Side-chain requirements of a nanobody interface with a bacterial cupin

The target is a bacterial cupin, a member of a protein family built on a small β-barrel, and the sequence used here may represent only one domain. Its site is a surface of β-strands and adjoining loops, where aliphatic side chains lie among polar and charged ones. The binder is a nanobody (VHH) of 120 residues, numbered sequentially along the chain, as is the target, with no antibody numbering scheme. Every structure described here, and every gain, loss or lack of change, is a computational estimate and not a measurement.

Target sequence: MNDVVSPAIIAASLTEYWSPKVVAELDDSYVKVAKVLGTLVWHHHEFEDELFYILKGSLTIEMEKRTVVLQQGDSFVVPKGVRHNPIAAEECHIMLIERKSTLHTGDKQTEKTRSLAEQLTPVK

Starting nanobody sequence: EVQLAESGGGLVEPGGSLRLSCAASGRTSNIYLMGWGRQAPGKQRELVATISKKGTAAYVDSVKGRFTISRDNAKNTVYLQMNSLKPEDTAVYYCNARSKVDTYGAESSWGQGTQVTVSS

In the starting model, the binder's CDR2 lies against the target loop residues L37, A89 and E90, while CDR3 reaches the strand residues E62, V69, D74 and I87. From CDR1, Y32 hydrogen-bonds to target T60 and L33 rests on target A89; framework L47 lies against target T39. Each design below is made from and compared with the incumbent, the best design up to that point. Edits always refer to the binder.

(1) R98N+S108T alters CDR3, where R98 forms a salt bridge with target E62 and packs against target I87, and S108 only grazes E62. The main point about this pair is that it is predicted to weaken the interaction greatly, so the starting design remains the incumbent. N98 scarcely reaches either partner, although T108 gains a hydrogen bond to E62 and binder A106 settles against target T67. Asparagine is probably too short to replace arginine here, but the edits are not tested separately.

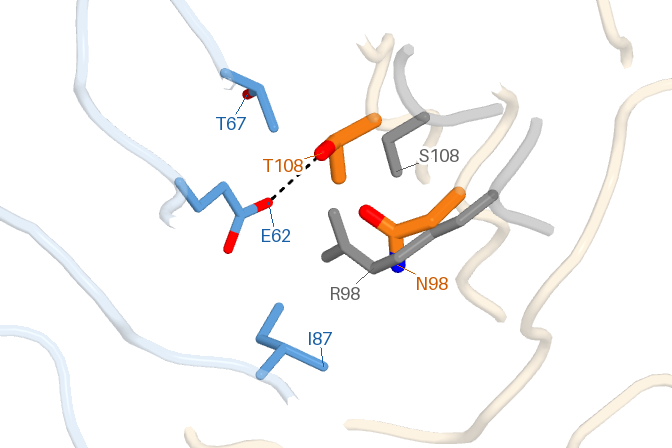
R98N+S108T beside target E62, T67 and I87, with old side chains in gray, new ones in orange and target residues in blue. Here and below, any dashes link polar atoms that lie close in one sampled model; the text goes by what most predictions agree on, which may be fewer bonds.

(2) Y104R+G105E changes neighboring CDR3 residues. Y104 makes a backbone hydrogen bond with target V69 and lies against target D74, while G105 brushes target T67 and V69. For this variant, predicted affinity rises, and it becomes the incumbent. R104 keeps the backbone bond and forms a salt bridge with D74, E105 forms one with target R66, and binder A106 gains a backbone bond with T67. Binder Y32 trades its hydrogen bond to target T60 for packing. Complementary charges along a backbone-paired strand plausibly explain the gain, though neither edit can be credited alone.

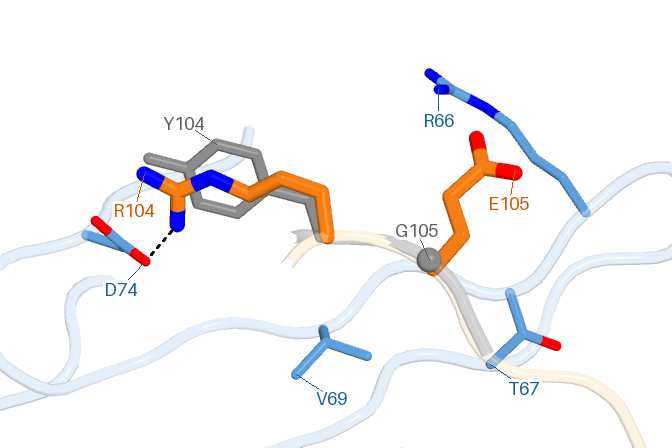
Y104R+G105E with target R66, T67, V69 and D74.

(3) K54R+R104L replaces a CDR2 lysine that rests on target E90 and the arginine that pairs with target D74. In summary, the prediction is a large setback, and neither edit is kept. L104 retains the backbone bond to target V69 but loses the salt bridge, R54 hardly meets E90, and a hydrogen bond between framework Q44 and target R83 disappears. Leucine offers nothing to a carboxylate, which may account for much of the loss.

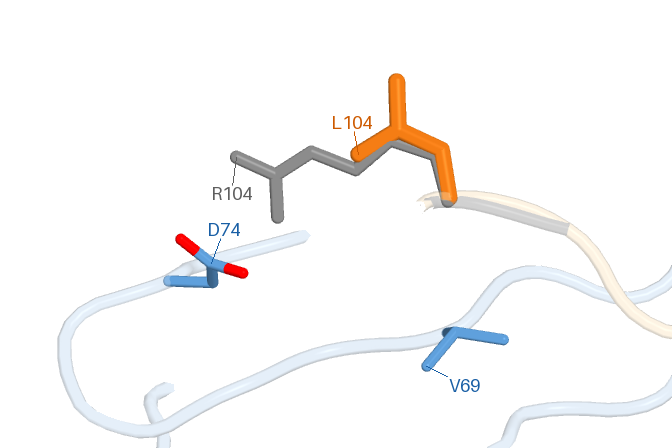
R104L with target V69 and D74.

(4) A58N+E105T edits a CDR2 alanine that sits against target L37 and the glutamate that pairs with target R66. The binding outlook is likely negative, and the incumbent stands. N58 lies against target G38 instead of L37, T105 only skims the nearby strand, and binder Q44 again loses its bond to target R83. Either the lost nonpolar contact or the lost charge pair could be responsible.

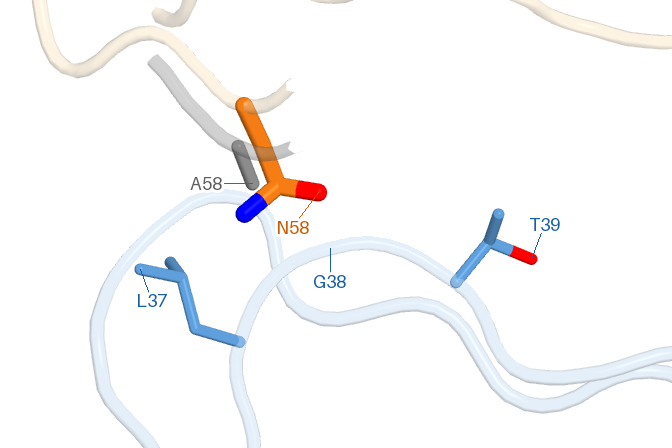
A58N with target L37, G38 and T39.

(5) T56Y+R104Y places tyrosine in both CDR2 and CDR3. T56 packs against target L37 and E90 and hydrogen-bonds to E90; R104 engages target V69 and D74. The modeling suggests that the pair loosens binding severely, and it is discarded. No reliable pose emerges, so new contacts cannot be assigned. Because the starting design accommodates Y104, crowding by a ring at position 56 is a reasonable suspicion, compounded by removal of the charge facing D74.

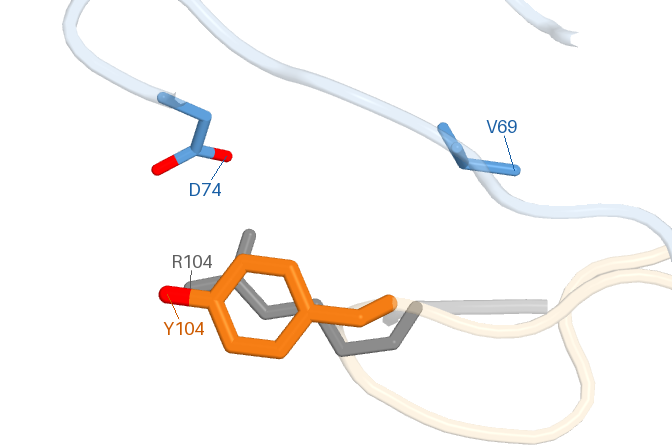
R104Y with target V69 and D74.

(6) Y32Q+S52I replaces the CDR1 tyrosine resting on target T60 and a CDR2 serine that lies against target A89 and hydrogen-bonds to target E90. What matters here is that the predicted interaction is far weaker, leaving the incumbent in place. This variant cannot be positioned with confidence. Isoleucine is bulkier than serine and lacks its hydroxyl, which may suit the E90 loop poorly, but loss of the aromatic ring could also contribute.

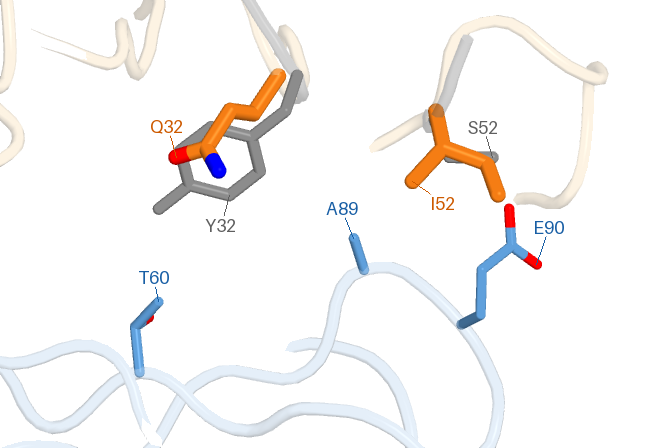
Y32Q+S52I laid onto the earlier design's pose, with target T60, A89 and E90.

(7) S52R+K54H changes the same serine together with the lysine that rests on target E90. Relative to the incumbent, this variant's predicted affinity falls sharply, and it is not retained. The pose is again too uncertain to read. Arginine complements glutamate in charge, but its length may be hard to accommodate where serine fits; the effect of H54 is unresolved.

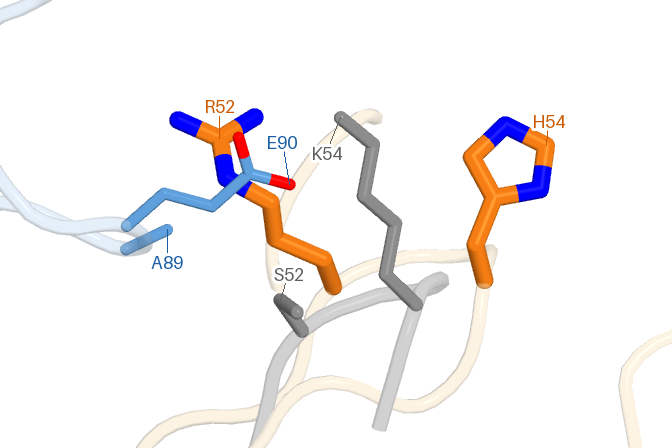
S52R+K54H with target A89 and E90.

(8) K100Y replaces a CDR3 lysine that makes only glancing contact with target V69 and Q71. The computed verdict is an improvement, and this design becomes the incumbent. Y100 packs against V69, although binder R98 no longer packs against target I87. As the only edit, the tyrosine earns the credit, probably because its broad ring covers a nonpolar side chain that lysine leaves largely uncovered.

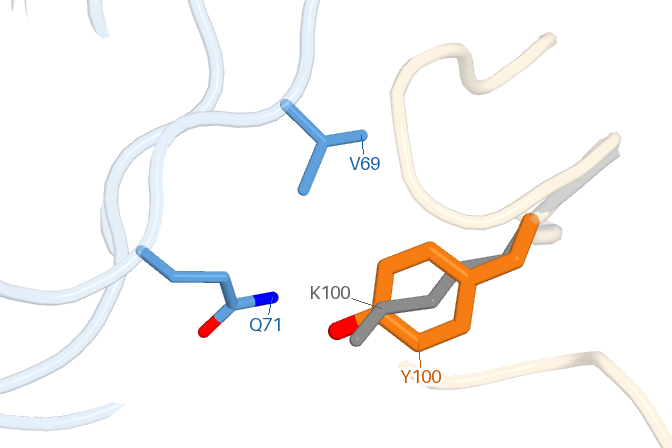
K100Y with target V69 and Q71.

(9) Y100L exchanges that ring on target V69 for an aliphatic side chain. The outlook for binding is likely unfavorable, so Y100 stays. L100 still contacts V69, and binder R98 regains target I87, but binder A106 stops packing against target T67 and Y32 shifts from packing to hydrogen bonding at target T60. These exchanges do not clearly explain the loss, though it suggests that tyrosine's size or shape matters beyond simple hydrophobicity.

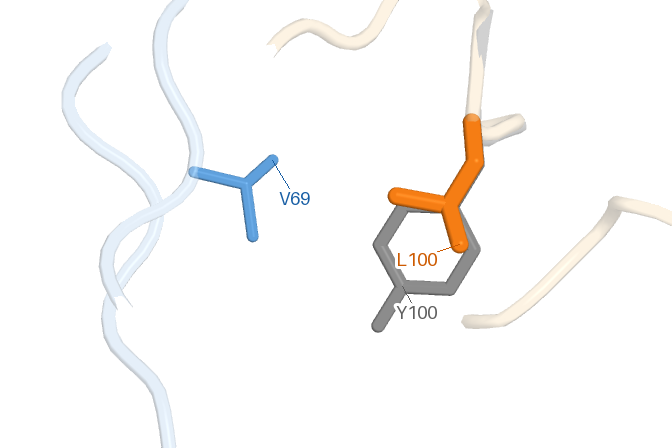
Y100L with target V69.

(10) K54R+R98Y edits the lysine lying against target E90 and the arginine paired with target E62. The modeled complex suggests tighter binding, and both edits enter the incumbent. R54 adds a salt bridge to its packing on E90. Y98 hydrogen-bonds to E62 and packs against both E62 and target I87, while binder S108 also gains a hydrogen bond to E62. Binder Y32 and A106 give up some packing. Tyrosine appears to serve a polar and a nonpolar neighbor at once, with the reach that asparagine lacks. The credit cannot be divided, however, and R54 forms no such bridge in design 3.

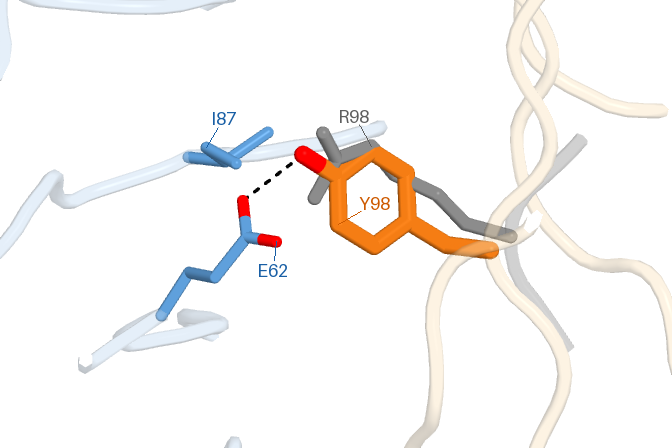
R98Y with target E62 and I87.

(11) E105Q removes the charge from a glutamate that, in the current incumbent, only brushes target R66, T67, V68 and V69. The essential result is that the predicted interaction is about the same, and E105 is retained. Q105 remains peripheral, and binder T103 gains a hydrogen bond to target Q71 involving the backbone. The earlier salt bridge with R66 is already absent before this edit, so the charge seems dispensable in this setting.

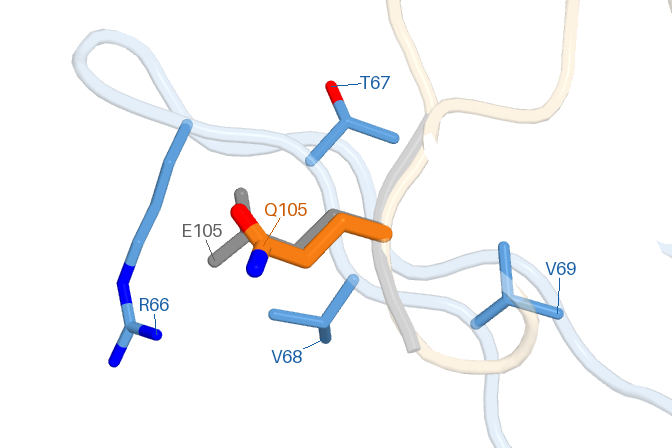
E105Q with target R66, T67, V68 and V69.

(12) A106I enlarges a CDR3 residue whose backbone hydrogen-bonds to target T67. Predicted affinity for this variant falls, and the alanine is kept. I106 preserves the backbone bond and adds packing on target T67 and V69, and binder Y32 reaches target A89, but binder S108 loses its bond to target E62. The branched side chain may shift the loop enough to cost more than the added packing returns.

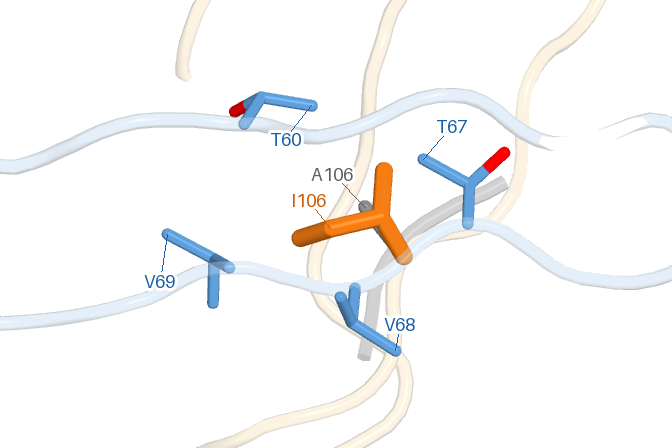
A106I with target T60, T67, V68 and V69.

(13) S108Y replaces the serine that hydrogen-bonds to target E62. In brief, the model predicts a large setback, and the edit is dropped. Y108 lies against E62 without that bond, and the links from binder Q44 to target R83 and from binder R54 to target E90 are also lost. Such scattered losses suggest that the ring disturbs how the whole nanobody sits.

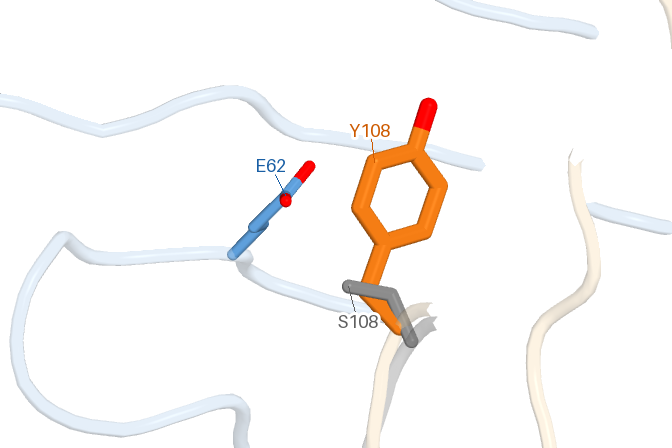
S108Y with target E62.

(14) S52K+Y100I changes the serine at target A89 and E90 and the tyrosine on target V69. The likely effect on binding is negative, and the incumbent is unchanged. K52 packs against A89 and E90 and forms a salt bridge with E90, while I100 still contacts V69. Some packing appears elsewhere, but binder R54 stops packing on E90 and binder T56 on target L37. Lysine may displace its CDR2 neighbors, although design 9 suggests that losing Y100 could suffice to explain the decline.

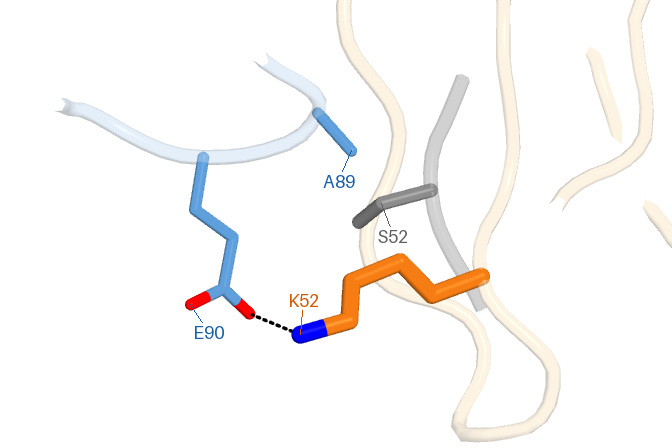
S52K with target A89 and E90.

(15) T50F+A58M enlarges two CDR2 residues: T50, which grazes target G38, and A58, which sits against target L37. The modeled complex points to looser binding, and neither edit is adopted. F50 packs against target T39, and M58 against target L37, G38 and A89, but binder Q44 loses its bond to target R83 and binder R54 its salt bridge with target E90. The added bulk may gain local contact at the expense of polar interactions elsewhere.

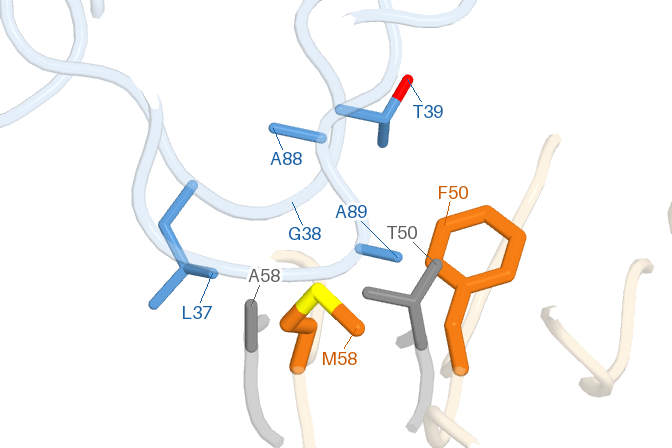
T50F+A58M with target L37, G38, T39, A88 and A89.

The best design overall is design 10, which carries K54R+R98Y+K100Y+Y104R+G105E. It is predicted to bind far better than the starting nanobody, and its interface is modeled with confidence.

Final nanobody sequence: EVQLAESGGGLVEPGGSLRLSCAASGRTSNIYLMGWGRQAPGKQRELVATISKRGTAAYVDSVKGRFTISRDNAKNTVYLQMNSLKPEDTAVYYCNAYSYVDTREAESSWGQGTQVTVSS

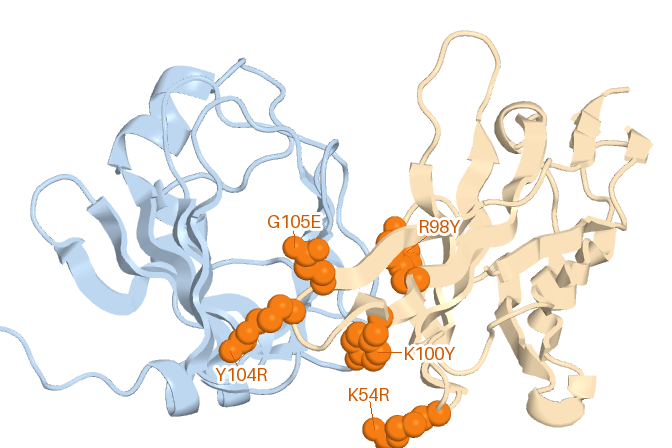
The whole final complex, with the target in pale blue, the binder in pale orange and side chains that differ from the start as orange spheres.

The predictions favor a CDR3 that pairs with the backbone of target T67 and V69 through binder positions 106 and 104, with arginine at 104 facing target D74. They favor tyrosine at 100 to cover V69, tyrosine at 98 to span target E62 and I87, and a small serine at 108 to bond with E62. Position 105 accepts glutamate or glutamine. In CDR2, the preferred arrangement surrounds target E90 with small hydroxyl side chains at 52 and 56 and arginine at 54, and keeps alanine at 58 against target L37. Binder Y32, L33, Q44 and L47 complete the interface at target T60, A89, R83 and T39, respectively.

The predictions argue most directly against leucine at 100, isoleucine at 106 and tyrosine at 108, each tested alone. Evidence from paired edits also discourages removing the positive charge at 104, shortening 98, and adding bulk at 50, 52, 56 or 58. Against this target, extra packing appears useful where it covers an available nonpolar surface, and costly where it disrupts the surrounding hydrogen bonds and salt bridges.